Researcher: What is the target, and where does the binder sit?

Modeller: It is a GNAT family acetyltransferase from Thermoplasmata. The site spans helices, strands and loops, mixing hydrophobic and charged side chains. Nothing here is measured: structures and effects on binding are all computed.

Researcher: The target sequence is: MEDRADMRLEFIGPDKAEEISEIAFPLFREVYSNVPPDVVEGFLQETQTPEAIRRHMETGLEYAYIVSGGEKAGYVAFGIDDAGMYLSKFYFFKEYRRMGLGSEVLAYVESRAREAGVKTIHLDVNRDNTPAISFYRKHGFVKGEDITFRRVVMRKTLSD

The starting 64-residue minibinder, our first baseline, is: SRRDKPVKVIFRHDGVKYFIYVQGYEKMEETLRKFAKEQNFSEETYKELLVIGEQTFDLILGDQ

The predicted pose of the binder on its target:
């Protein structure tokens, strides 16, 4: 196989929790710019502090930078739980969105699920996030149960 | 269950910042209604609080 350097995942450990947190705060303020600031700030303080991120890693979430052409294009977090492979975070920085990288990252996550003997990938999405839902449907995810009024599970069953 | 995760709801009303601790999504409406009664909030203010609660759970449960 010829060497391909257009996308890879760079896995990171608890020593990078501060770096991820510093990335997450402005990222989520932008992503949730239409949500009241107190709600966004509460979410950040609850889930995106270095301490919170270290706890996620300690409970089994694997964090990785998405690297494209030698540059950080975003990050992904995933891990195994009772329902299969949970895709917890999957974000691209603004300048790397709509470049087709999402399909490559998802294929990698599926490969990791297969290696672990896990046959289901699941994630949560806001029911009004039509672009995200469309993307996941294209990749074989189907809608599952509601988590809250606004948030629904999507699942993909992996075949051999 | 992630629905059982305790959540802090932050609500700003008439210059006052409130912190309401909710013991999971299933208890959200009951907790916020009880809080609104204790604060003597109007029905309109309670409805605003409920929207804030739903948005808080949407973010916290969705982006763990």
């Amino acid at each position: 196989m010829e060497d391909r350097a257009d996308m890879r995942l760079e896995f990171i450990g608890p020593d990078k929790a501060e770096e991820i947190s510093e990335i997450a705060f402005p990222l989520f303020r932008e992503v949730y710019s239409n949500v009241p600031p107190d709600v966004v700030e509460g979410f950040l303080q609850e889930t995106q502090t270095p301490e919170a991120i270290r706890r996620h890693m300690e409970t089994g979430l694997e964090y990785a930078y998405i690297v494209s052409g030698g540059e950080k294009a975003g990050y992904v977090a995933f891990g195994i739980d009772d329902a299969g492979m949970y895709l917890s975070k999957f974000y691209f920085f603004k300048e790397y969105r709509r470049m087709g990288l999402g399909s490559e990252v998802l294929a990698y996550v599926e490969s990791r699920a297969r290696e672990a003997g896990v046959k289901t990938i699941h994630l949560d999405v806001n029911r009004d996030n039509t672009p995200a839902i469309s993307f996941y449907r294209k990749h074989g995810f189907v809608k599952g149960e509601d988590i809250t009024f606004r948030r629904v599970v999507m699942r993909k069953t992996l075949s051999d | 269950s992630r629905r059982d995760k305790p959540v802090k709801v932050i609500f700003r009303h008439d210059g006052v910042k409130y912190f309401i601790y909710v013991q999971g999504y299933e208890k959200m409406e009951e907790t916020l209604r009880k809080f609104a009664k204790e604060q003597n909030f109007s029905e309109e203010t309670y409805k605003e609080l409920l929207v804030i609660g739903e948005q808080t759970f949407d973010l916290i449960l969705g982006d763990q």

What do the binder mutations Arg2Gln and Asp63Phe do together?

Modeller: The design is predicted to bind more weakly. Gln2 loses arginine's salt bridge to target Asp124 and hydrogen bond to Tyr86. Phe63 packs against the target but gives up aspartate's hydrogen bonds, including those to Tyr32 and Tyr91. Either loss could be responsible.

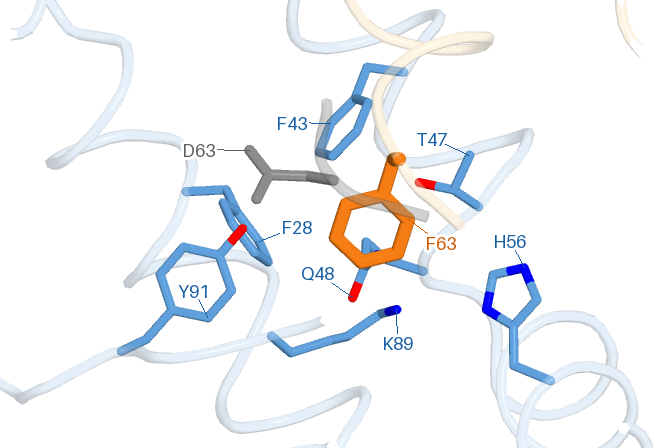
Asp63Phe near target Phe28, Phe43 and Lys89, with the old side chain gray, the new one orange and target residues blue. Throughout, dashed lines are the polar contacts of just the one model drawn; a bond that most other predictions lack is treated as absent in the text.

Researcher: What about Glu54Leu with Asp58Tyr?

Modeller: The predicted effect is strongly negative. In the baseline, Glu54 only grazes the target, while Asp58 bonds to its Asn126 and Arg151. The mutant cannot be placed reliably, so there are no new contacts to interpret.

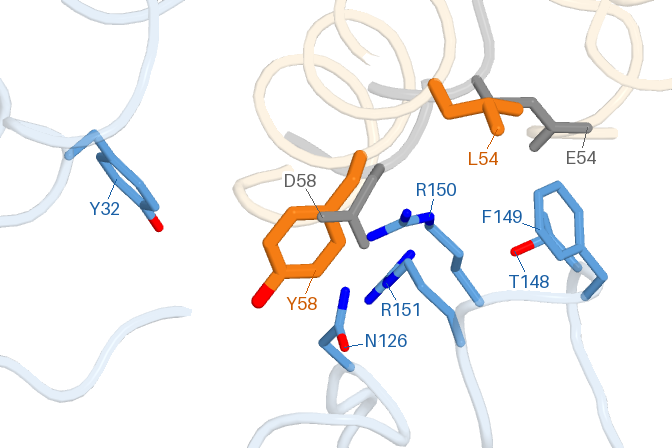
Glu54Leu and Asp58Tyr near target Asn126, Phe149, Arg150 and Arg151.

Researcher: And Gln64His?

Modeller: It comes out ahead in the prediction and becomes the baseline. Gln64 makes a backbone hydrogen bond to target Lys89. His64 makes one to Ser88 instead, and both packs against and hydrogen-bonds to target Tyr86. A polar ring plausibly suits that tyrosine, though nearby hydrogen bonds also rearrange.

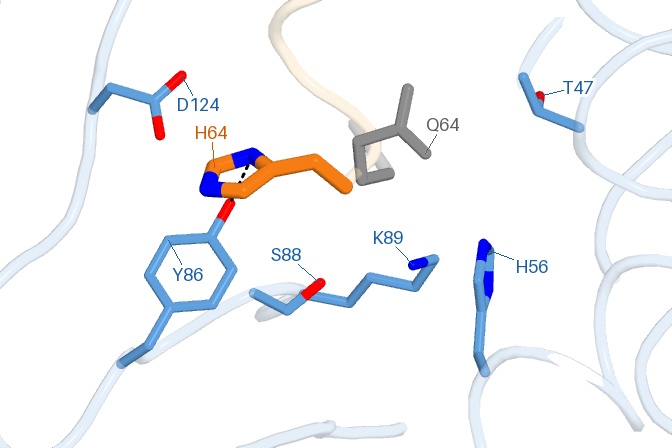
Gln64His near target Tyr86, Ser88 and Lys89.

Researcher: How do Tyr25Met and Gln55Tyr fare?

Modeller: The pair is predicted to be beneficial, and both are kept. Met25 trades a hydrogen bond to target Phe149's backbone for packing against that residue, while still touching Thr148. Gln55 touches only target Val35, whereas Tyr55 also reaches Pro36, Val39 and Arg150. Elsewhere, binder Met28 and Phe57 meet Phe149, and binder Glu54 gains a salt bridge to Arg150. Broader packing probably helps, but neither mutation can be credited alone.

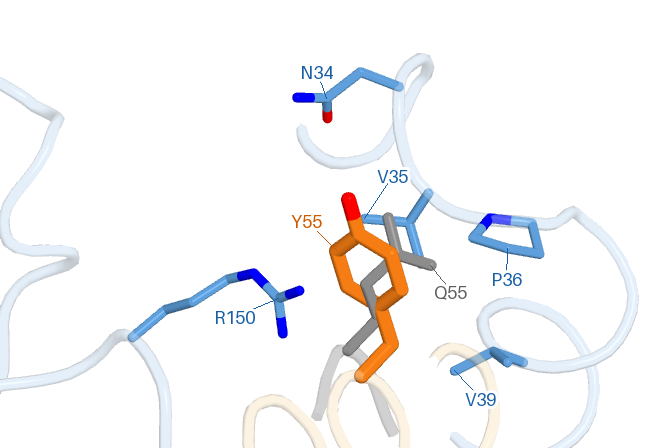
Gln55Tyr near target Val35, Pro36, Val39 and Arg150.

Researcher: What does Glu54Tyr do on that baseline?

Modeller: It is predicted to bind much more weakly. Tyrosine still rests against target Phe149 but loses the salt bridge to Arg150, with no new contact in exchange.

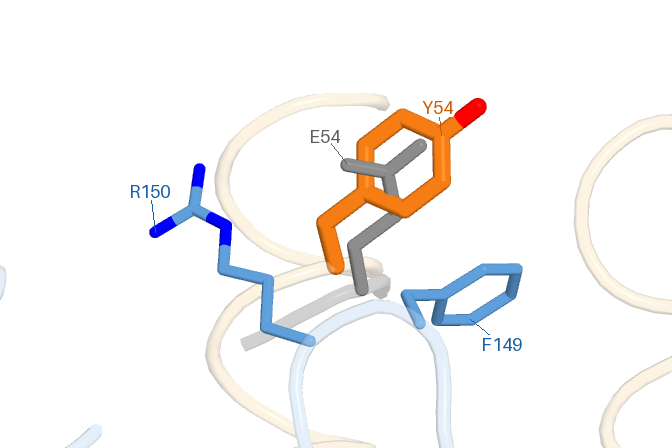
Glu54Tyr near target Phe149 and Arg150.

Researcher: And Asp58Tyr by itself?

Modeller: That design falls far behind in the prediction. In this baseline, Asp58 hydrogen-bonds to target Thr148 and the backbone of Phe149 and Arg150, and forms a salt bridge with Arg150. Tyrosine instead contacts target Tyr32, Val35, Asn126 and Arg151. These apparently cannot replace a small carboxylate's hold on the loop.

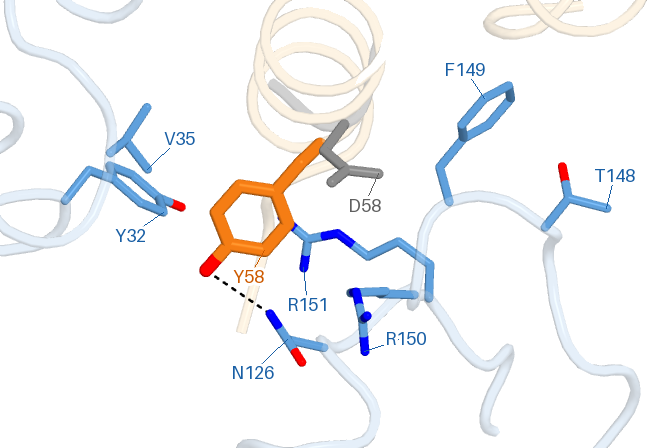
Asp58Tyr near target Tyr32, Asn126, Thr148 and Arg150.

Researcher: What happens with Arg2Val?

Modeller: It is predicted to be deleterious. Arg2 pairs with target Asp124 and lies against Ile147, while the short, uncharged valine makes no lasting contact. Binder His64 also loses its hydrogen bond to target Tyr86. Reach and positive charge seem useful here.

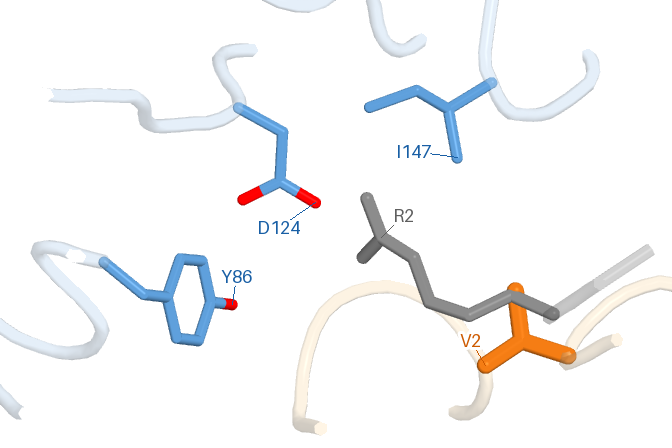
Arg2Val near target Tyr86, Asp124 and Ile147.

Researcher: How about Ile60Tyr with Asp63Glu?

Modeller: The predicted effect is negative. Tyr60 retains isoleucine's packing against target Phe43 and Glu46, adding hydrogen bonds to the backbone of Gly42 and Phe43. Glu63 keeps the salt bridge to target Lys89 but exchanges contacts with Thr47 and Gln48 for a hydrogen bond to Tyr91. These contacts do not clearly explain the decline.

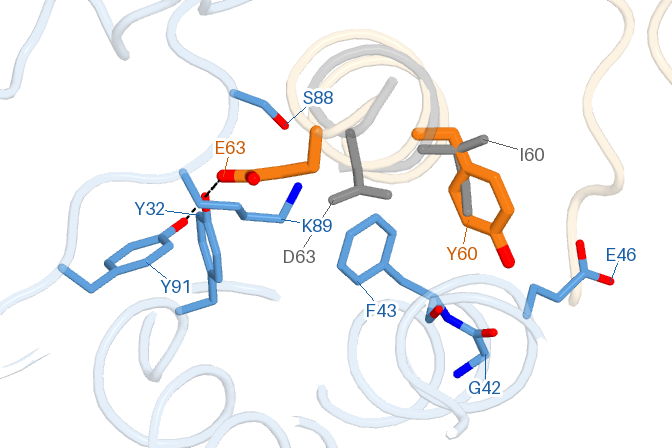
Ile60Tyr and Asp63Glu near target Phe43, Glu46, Lys89 and Tyr91.

Researcher: And Ile52Trp?

Modeller: This design is predicted to bind more tightly and takes over as the baseline. Ile52 touches target Pro36 and Val39, and tryptophan extends that contact to Asp38. Binder Ile10 and Lys17 also regain contact with Asp38. The broad ring probably covers this patch more fully.

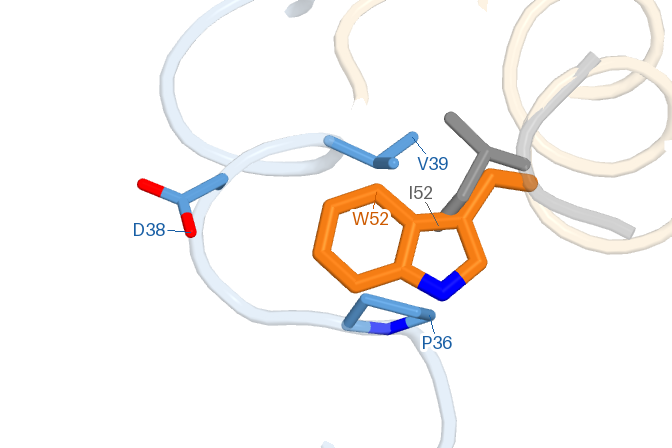
Ile52Trp near target Pro36, Asp38 and Val39.

Researcher: What of Lys17Glu with Leu59Val?

Modeller: Together they are predicted to be strongly deleterious. In the baseline, Lys17 pairs with target Asp38, and Leu59 nestles among target Tyr32, Val35, Val40 and Phe43. No dependable binding arrangement emerges for the mutant. Charge repulsion and lost hydrophobic packing are both plausible, but cannot be separated.

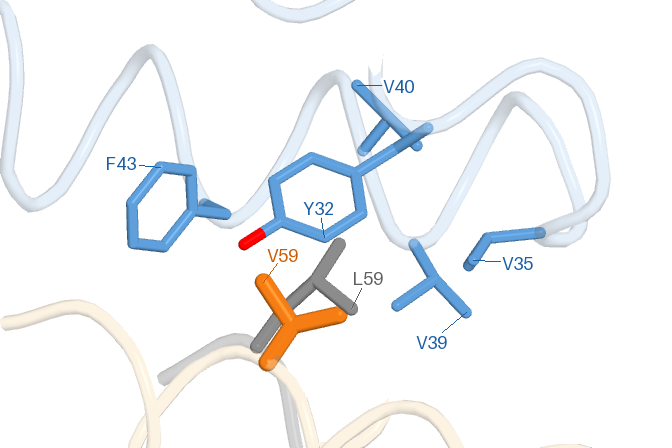
Leu59Val near target Tyr32, Val35, Val40 and Phe43.

Researcher: And Ile10Val with Glu54Ile?

Modeller: The pair is predicted to be roughly neutral, so the baseline stays. Val10 keeps contact with target Asp38 and adds Val39. Ile54 still touches target Phe149 and replaces the Arg150 salt bridge with packing. That packing may substitute for the charge pair, or Val10 may offset a loss.

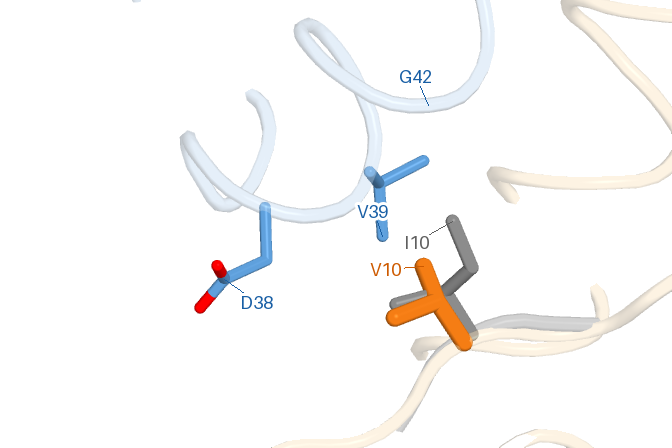
Ile10Val near target Asp38, Val39 and Gly42.

Researcher: What does Ile60Val do?

Modeller: It comes out behind in the prediction. Isoleucine lies against target Phe43 and Glu46, whereas valine, one carbon smaller, only brushes Phe43. The extra reach appears to matter.

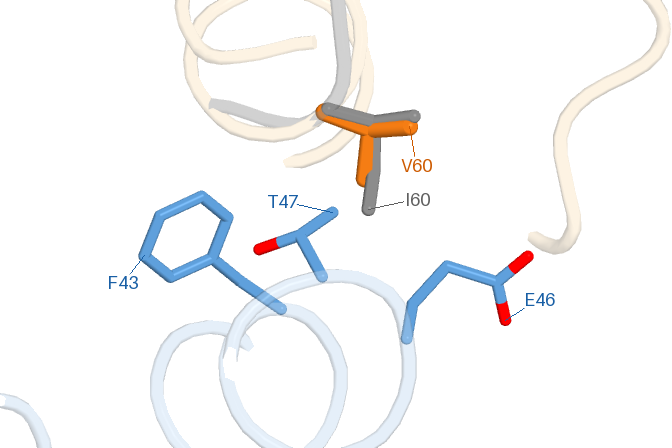
Ile60Val near target Phe43, Glu46 and Thr47.

Researcher: How do Leu59Tyr and Asp63Lys fare?

Modeller: The design is predicted to bind far more weakly. Tyr59 loses target Val40. Lys63 abandons aspartate's bonds to target Gln48, His56 and Lys89, turning to Asp81 and Tyr86. Reversing the charge beside Lys89 is probably unfavorable, though the ring at binder position 59 may also be costly.

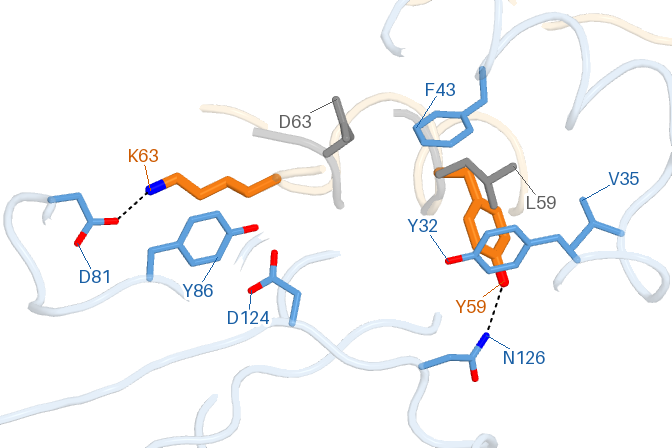
Leu59Tyr and Asp63Lys near target Tyr32, Phe43, Asp81 and Tyr86.

Researcher: What about Asp58Pro?

Modeller: The predicted effect is large and negative. Proline loses aspartate's bonds to the target loop from Thr148 to Arg150 and touches Asp124 instead. The binder shifts, and its Arg12 loses a salt bridge to target Asp38. Proline may also distort the binder's second helix, but like tyrosine it removes the carboxylate.

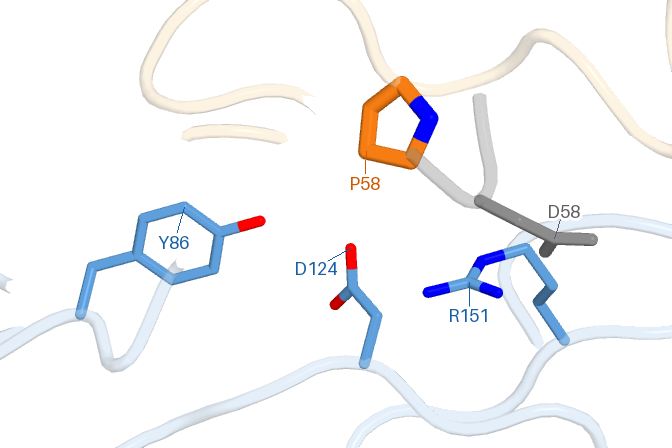
Asp58Pro near target Tyr86, Asp124 and Arg151, with the old binder laid onto the new pose.

Researcher: And Leu59Phe?

Modeller: It is predicted to be highly deleterious. Phenylalanine keeps target Tyr32, Val35 and Phe43 but, like tyrosine, loses Val40. Neighboring binder Ile60 also loses its packing. This suggests a pocket that fits leucine's branched shape better than a flat ring.

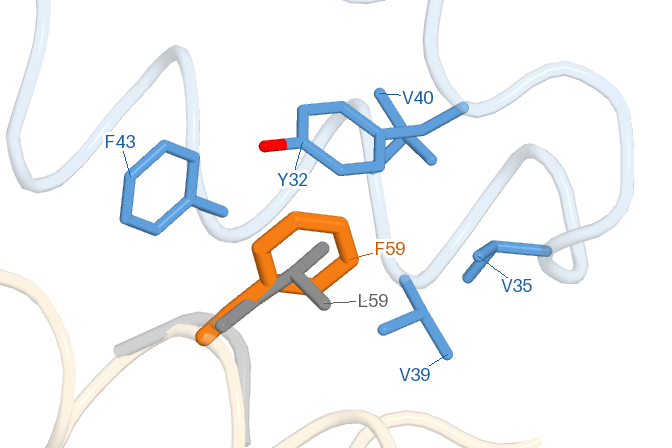
Leu59Phe near target Tyr32, Val35, Val40 and Phe43.

Researcher: What happens with Glu54Asn?

Modeller: Binding is predicted to be weaker. Asparagine keeps target Phe149 but loses Arg150, and binder Phe57 loses contact with Phe149. Glutamate and isoleucine both engage Arg150, while asparagine and tyrosine do not, so that contact may be what counts. The contacts do not explain why tyrosine costs more.

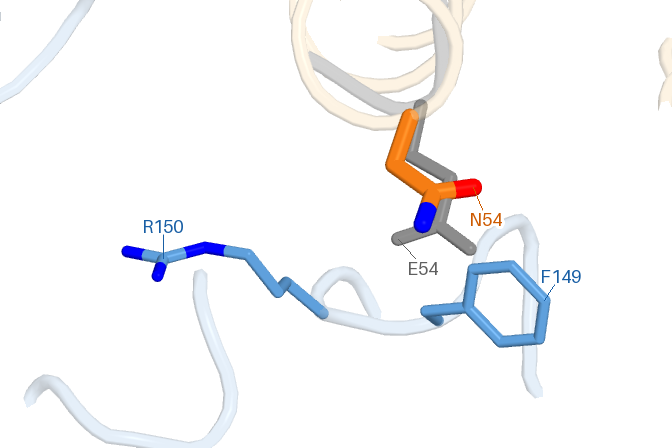
Glu54Asn near target Phe149 and Arg150.

Researcher: Which design is best overall?

Modeller: The one carrying Tyr25Met, Ile52Trp, Gln55Tyr and Gln64His. It comes out far ahead of the start in the prediction, with a confidently modelled interface. Its sequence is: SRRDKPVKVIFRHDGVKYFIYVQGMEKMEETLRKFAKEQNFSEETYKELLVWGEYTFDLILGDH

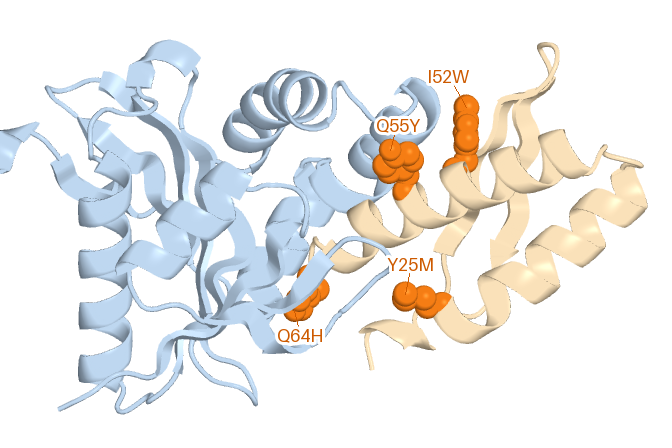
The final complex, with the target pale blue, the binder pale orange and the side chains that differ from the start as orange spheres.

Researcher: So what does this target want from a binder?

Modeller: The predictions favor an interface built on the binder's second helix. Asp58 supplies a small acid for the target loop from Thr148 to Arg150, Leu59 fits among target Tyr32, Val35, Val40 and Phe43, and Ile60 reaches target Phe43 and Glu46. Binder position 54 does best when it engages Arg150, by charge or possibly by packing.

Around that core, they favor tryptophan at binder position 52 over target Pro36 and Val39, histidine at 64 against target Tyr86, and binder Met25 and Tyr55 as a pair. They also favor keeping matched charges: binder Arg2 with target Asp124 and, less cleanly tested, binder Asp63 with target Lys89 and binder Arg12 and Lys17 with target Asp38.

In the binder, they argue against rings at 59, tyrosine or proline at 58, tyrosine or asparagine at 54, and shorter side chains at 2 or 60. Added bulk appears to help where it extends the packing without displacing these core contacts.